User: My target is the bacterial Immunity protein 22, and I have an 86-residue minibinder against it.

Target sequence: MKNKVSIWLANFTTEEKLEEYLEFRYSELEDLPRSNFIDDFEIEYYDEDFQEAYCANNIISLKELLAPLSYSESFIDKIGDTSNSQYNSVIAIYNYKYDDQKQGKDNIQFLGVLDYEY

Starting binder: MSKLLKKLLLKKAVQKNVKKFLKEEEGVDFEKVELVELNIRVKYIDENGEIETLSVTLLVPPDISEEVIEEIEKVVYKTIDEFLAQ

Predicted complex (target, then binder):
Amino acid sequence: MKNKVSIWLANFTTEEKLEEYLEFRYSELEDLPRSNFIDDFEIEYYDEDFQEAYCANNIISLKELLAPLSYSESFIDKIGDTSNSQYNSVIAIYNYKYDDQKQGKDNIQFLGVLDYEY
Amino acid sequence: MSKLLKKLLLKKAVQKNVKKFLKEEEGVDFEKVELVELNIRVKYIDENGEIETLSVTLLVPPDISEEVIEEIEKVVYKTIDEFLAQ
């Protein structure tokens, strides 16, 4: 889905754990790769080249957390003034509209789908 | 700074510098000209000597010349070199 970005907020103690969560696994029995992230949210497929993710060192404001994401200046004001007391990490999938089929787990929550501009 | 955050900031710098090049040196008016996405993977050697990959979406006019593509590549690698020198 062009010009859509799907965003999740998460809490990971290390960058390595975030990377493990997102790592694709390939199987001879399946045509599409899976990951713990894909499994948790029942995602069929997204393009790994459109994935952005990182861990901040501390809990920071939601706007600060999203600021390093590509084209964030075009969508960051759409977030509102919601405080962030829980999440240090973000996962964004560009050109992908998640249908909110799963709420997530204790350490990760689907935030929503935003429109972005170049 | 974490590795993932560094790669995001580098990606933003690449996107910004290519857009600036197209506006200033090629006269592209991003509000009036039809643009297409060019999705590329860029491999580079980081400050630790390790090979890293950066996936970047660039906006370019659809009939961009080979000469302009070569200049974009120069802008990309210059941006990477300057970023890693910090």

What is the site like?

Expert: It mixes acidic residues, including Glu15, Asp49, Glu52 and Glu73, with rings that offer nonpolar surface. The binder's first helix lies across target Tyr54 and Pro68, while two strands run past target Phe50, Tyr71 and Tyr118. All structures and binding changes here are computed, and none is confirmed by measurement.

User: What does K11V/S55H do to affinity?

Expert: It sharply reduces predicted affinity. In the starting binder, Lys11 forms a salt bridge with target Glu52, and Ser55 hydrogen-bonds to target Asp49. Both swaps may disturb pairings with these acids, but the variant cannot be placed reliably, so its contacts are unknown.

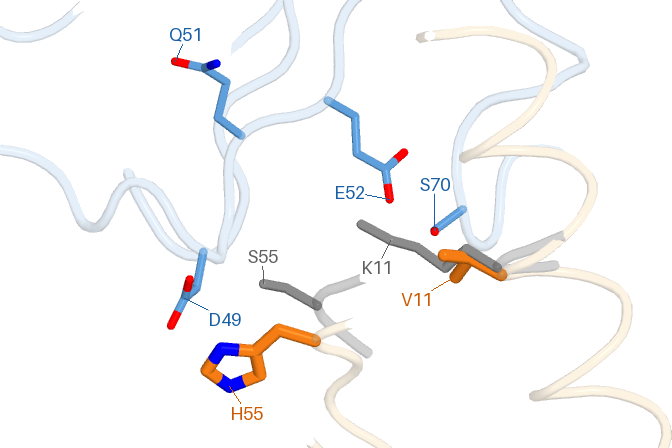
K11V/S55H overlaid on the starting pose, with old side chains gray, new ones orange, and target Asp49 and Glu52 blue. Throughout, dashed lines are the polar contacts of just the one model drawn; the discussion ignores those that don't recur across predictions.

User: Does S2K/K12L/T57A make it a weaker binder?

Expert: Yes, far weaker in the prediction. On the helix, binder Lys12 bonds to target Ser72, Glu73 and the Ala67 backbone, whereas leucine only rests against Pro68 and Ser70. The binder also loses hydrogen bonds from Ser2 to target Glu15 and from Thr57 to target Tyr71. Losing the lysine's network is a plausible cause, though it is not isolated.

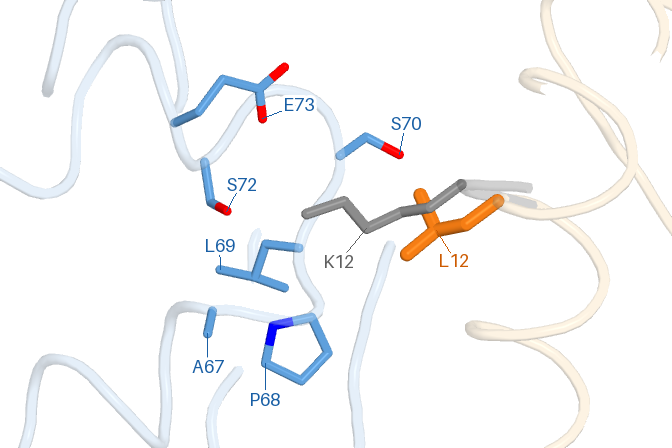
K12L beside target Ala67, Pro68, Ser72 and Glu73.

User: Does L4H/L5V/R41F improve recognition of the target?

Expert: No, predicted recognition worsens. Binder His4 keeps target Glu15 and Tyr54 but loses leucine's reach to Glu19 and Ala53, while Val5 retains its predecessor's partners. On the first strand, Phe41 gives up arginine's salt bridge to target Asp49 and finds no replacement. Either loss could matter.

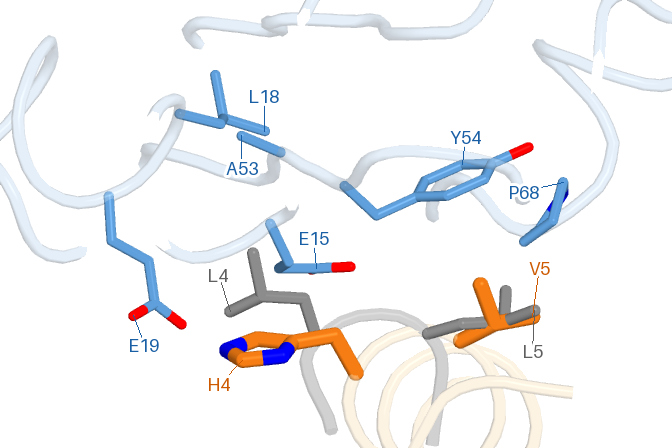
L4H/L5V near target Glu15, Tyr54 and Pro68.

User: Good or bad for binding: T57L?

Expert: Good, by prediction, and this variant becomes the current lead. On the binder's second strand, Leu57 keeps threonine's backbone hydrogen bond to target Tyr71 and adds packing against Tyr94 and Tyr116. A larger, nonpolar side chain probably suits those rings better. Binder Phe30 and Leu35 also come into contact with target Tyr118.

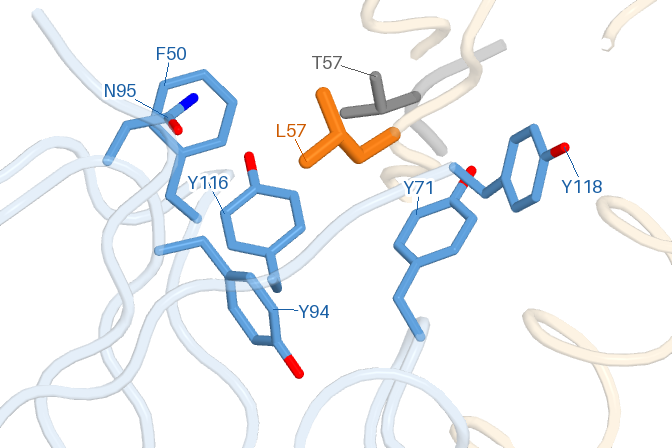
T57L among target Tyr71, Tyr94 and Tyr116.

User: On that lead, is the effect of S2K positive, negative or null?

Expert: Essentially null for computed affinity, so it is not kept. In the loop before the binder's helix, serine's hydrogen bond to target Glu15 becomes a simple contact. Binder Lys3 gains a salt bridge to target Glu19, which may compensate.

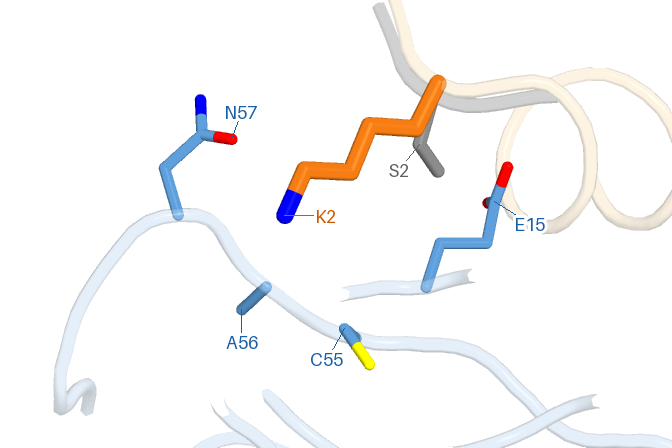
S2K next to target Glu15.

User: What does L4Q/E37W do to affinity?

Expert: It lowers predicted affinity. Binder Gln4 hydrogen-bonds to the target backbone but loses leucine's packing with Glu19 and Ala53. On the first strand, Trp37 trades glutamate's hydrogen bonds to target Asn95 and Tyr116 for contact with Tyr71 and Tyr116. Binder Leu57 loses that same Tyr116, so the bulky tryptophan may be competing for room.

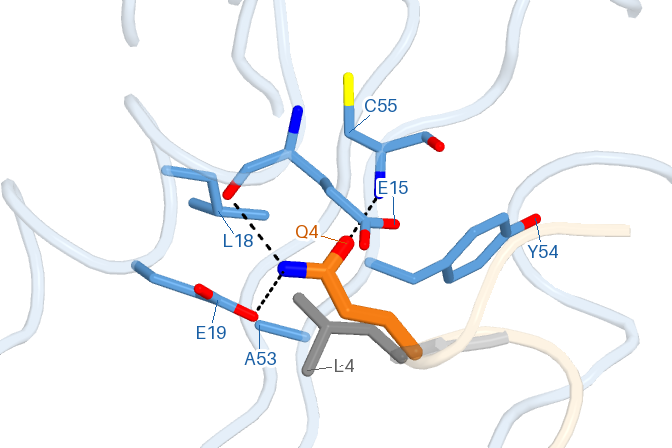
L4Q near target Glu15, Ala53, Tyr54 and Cys55.

User: Does E31Y weaken binding?

Expert: No, the two designs are predicted to be about equivalent, and the current lead stays. Neither glutamate nor tyrosine makes lasting contact with the target from this binder loop, which probably explains the indifference.

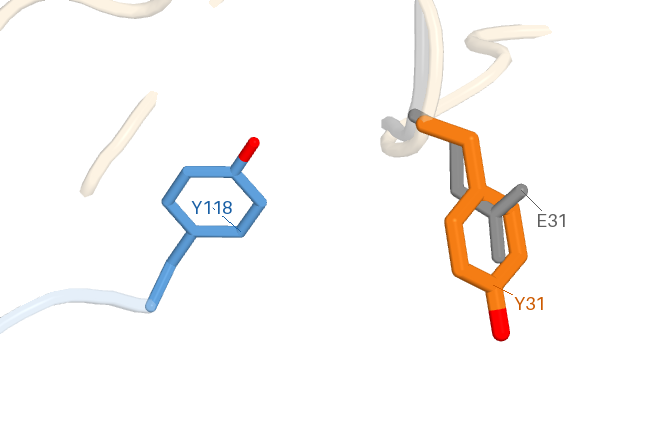
E31Y with target Tyr118.

User: Does K3R/L4R/L59R improve recognition?

Expert: No, modelled recognition is about the same. Binder Arg3 loses a backbone hydrogen bond to target Glu15, but Arg4 keeps leucine's packing partners and forms a salt bridge with target Glu19. Arginine's long carbon stem may stand in for leucine. On the second strand, Arg59 leaves target Tyr71, keeps Tyr118 and hydrogen-bonds to Asn3.

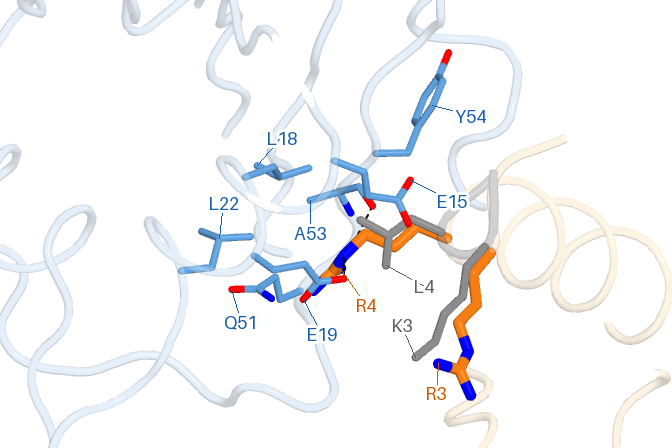
K3R/L4R beside target Glu15, Glu19, Ala53 and Tyr54.

User: Is L4F/L5D/K12L good or bad for binding?

Expert: Very bad, as predicted, and no trustworthy arrangement of the complex emerges. In the current lead, Leu4 and Leu5 cover target Tyr54, and Lys12 bonds to the target stretch from Ala67 to Glu73. Aspartate would put a charge against nonpolar surface and leucine would remove the lysine's bonds, but these are inferences.

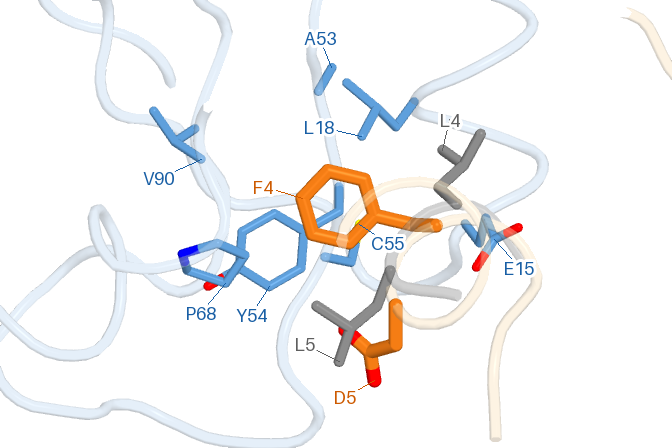
L4F/L5D overlaid on the current lead's pose, near target Tyr54 and Pro68.

User: Is the effect of L8I/L57F positive, negative or null?

Expert: Negative for predicted affinity. On the helix, binder Ile8 keeps target Glu52, Tyr54 and Pro68 and adds Ala53 and Leu69. Binder Phe57 keeps leucine's partners and adds packing with target Phe50 and Tyr71. The contacts do not explain the decline; touching more residues need not mean fitting better.

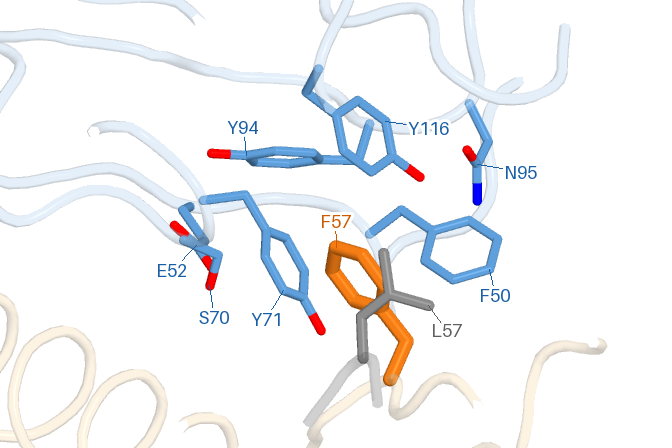
L57F among target Phe50, Tyr71, Tyr94 and Tyr116.

User: What does S2E do to affinity?

Expert: It leaves computed affinity about where it is. Binder Glu2 loses serine's hydrogen bond and puts a like charge near target Glu15, while binder Lys3 pairs with target Glu19. With either charge tolerated, position 2 seems to contribute little.

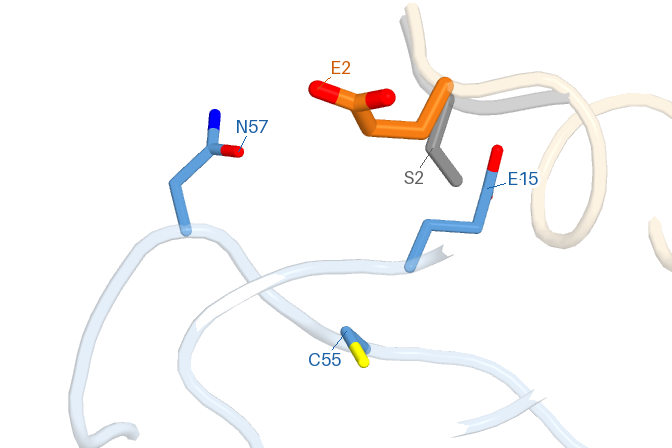
S2E next to target Glu15.

User: Does L5F make it a weaker binder?

Expert: Not weaker, just equivalent in the prediction, so leucine stays. Both side chains lie against target Tyr54 and Pro68, suggesting that this helix position accepts a nonpolar ring without profiting from it.

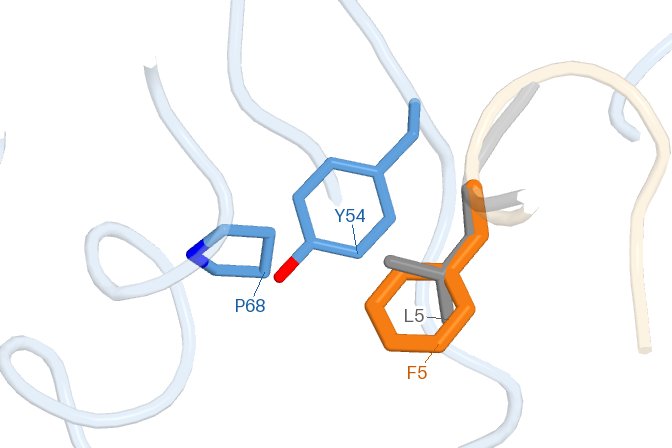
L5F against target Tyr54 and Pro68.

User: Does L4H/L8I/E37W confer better recognition?

Expert: No, predicted recognition is far worse. Binder His4 hydrogen-bonds to target Glu19 but loses Ala53, which binder Ile8 now touches. Trp37 again gives up glutamate's hydrogen bonds for ring contacts, and binder Lys11 loses its salt bridge to target Glu52. Each swap also appears in an earlier losing round, but never alone, so the blame cannot be divided.

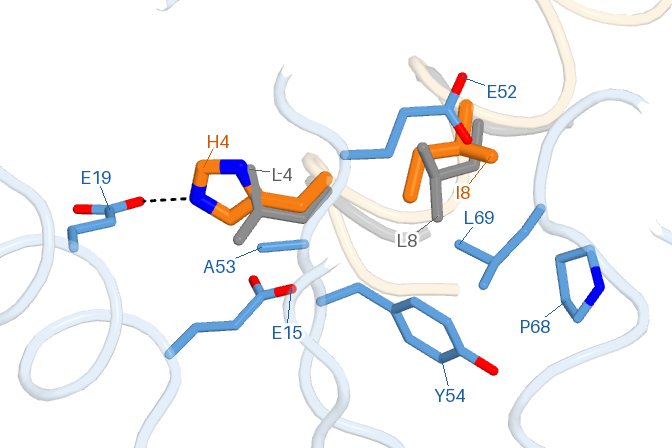
L4H/L8I near target Glu19, Glu52, Tyr54 and Pro68.

User: Good or bad for binding: L35V/E37D?

Expert: Good, according to the prediction, and both swaps join T57L in the current lead. In a binder loop, Val35 loses leucine's contact with target Tyr118. Binder Asp37 keeps the hydrogen bond to target Asn95 but drops the one to Tyr116. Shorter side chains may sit more easily here, although the contacts alone do not account for the gain.

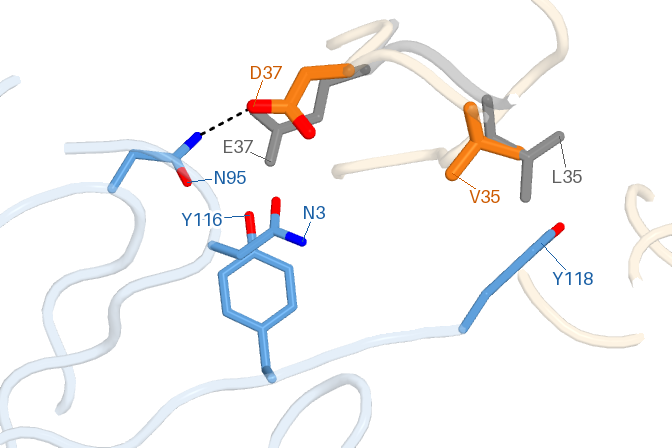
L35V/E37D near target Asn95, Tyr116 and Tyr118.

User: Is the effect of K19G/D37S/N39I positive, negative or null?

Expert: Positive for predicted affinity, so all three carry forward. On the first strand, Ile39 replaces asparagine's hydrogen bond to target Asp49 with packing and stays against Phe50, which binder Leu57 now touches too. Ser37 holds target Asn95 without carrying a charge, while Gly19, in the binder's helix, nearly loses contact with target Tyr118. Better nonpolar cover of Phe50 may help, but no swap is tested alone.

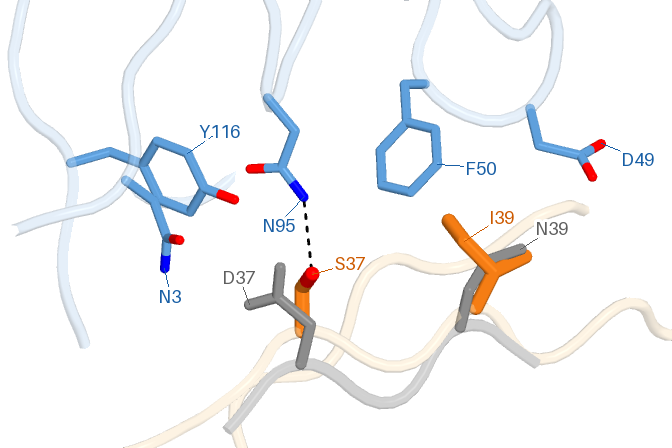
D37S/N39I beside target Asp49, Phe50 and Asn95.

User: What does L4Q/L59P do to affinity?

Expert: It leaves modelled affinity about the same, and the current lead stands. Binder Gln4 hydrogen-bonds to target Glu19 instead of packing against it. Pro59, lacking a backbone NH, loses the hydrogen bond to target Tyr71 and touches only Tyr118. New contacts from binder Val35 and Ser37 to that Tyr118 may offset the loss.

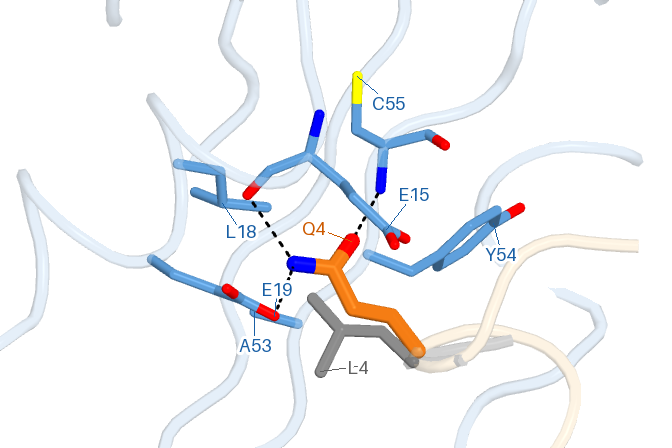
L4Q beside target Glu15, Glu19 and Tyr54.

User: Does Q15R/I39P/L57T weaken binding?

Expert: Yes, predicted binding is much weaker. On the helix, Arg15 keeps glutamine's hydrogen bond to target Ser70 and adds a salt bridge to Glu52. However, binder Pro39 loses target Asp49 and Phe50, and Thr57 leaves the target's tyrosines, contacting Asp49 and Phe50 alone. Lost aromatic packing and a strand disturbed by proline are both plausible causes.

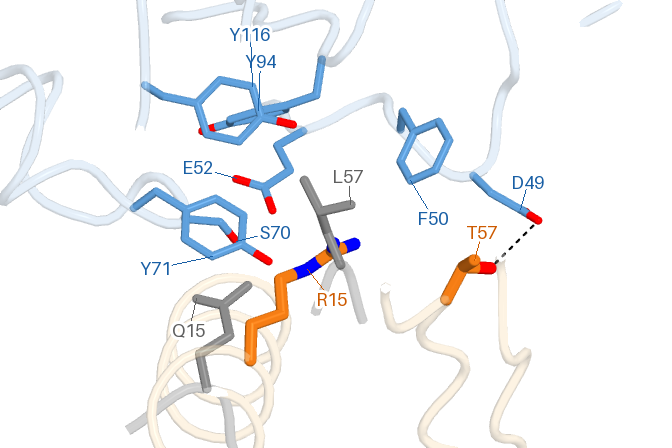
Q15R/L57T with target Asp49, Phe50, Glu52, Ser70 and Tyr71.

User: Which design comes out best overall?

Expert: The one carrying K19G/L35V/E37S/N39I/T57L relative to the start. It is predicted to bind far better than the starting binder, with a confidently modelled interface.

Its sequence: MSKLLKKLLLKKAVQKNVGKFLKEEEGVDFEKVEVVSLIIRVKYIDENGEIETLSVLLLVPPDISEEVIEEIEKVVYKTIDEFLAQ

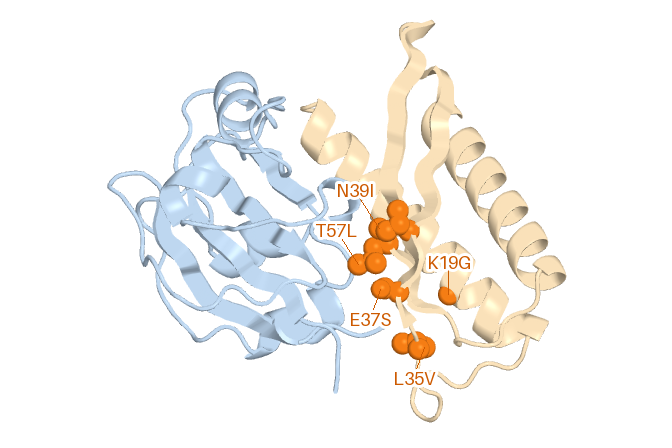
The whole final complex, with the target pale blue, the binder pale orange and side chains that differ from the start as orange spheres.

User: What does this target want from a binder?

Expert: The predictions favor aliphatic side chains against its aromatic patch of Phe50, Tyr71, Tyr94 and Tyr116. Binder Leu57 has the clearest support, as the only swap that improves the design by itself. Ile39 and a small hydrogen-bonding residue at 37, facing target Asn95, are favored within combinations.

On the helix, the best designs keep nonpolar residues at 5 and 8 over target Tyr54 and Pro68, with Lys11 and Lys12 meeting target Glu52 and Glu73. Binder Arg41 and Ser55 supply polar partners for target Asp49. Binder positions 2 and 31 look permissive, and 4 and 59 tolerate some changes.

The predictions disfavor combinations that strip those lysines or Arg41, or that put histidine at 4, aspartate at 5, isoleucine at 8, tryptophan at 37 or proline at 39, though each one's individual cost is uncertain. At 57, they favor leucine over threonine and give no support to alanine or phenylalanine.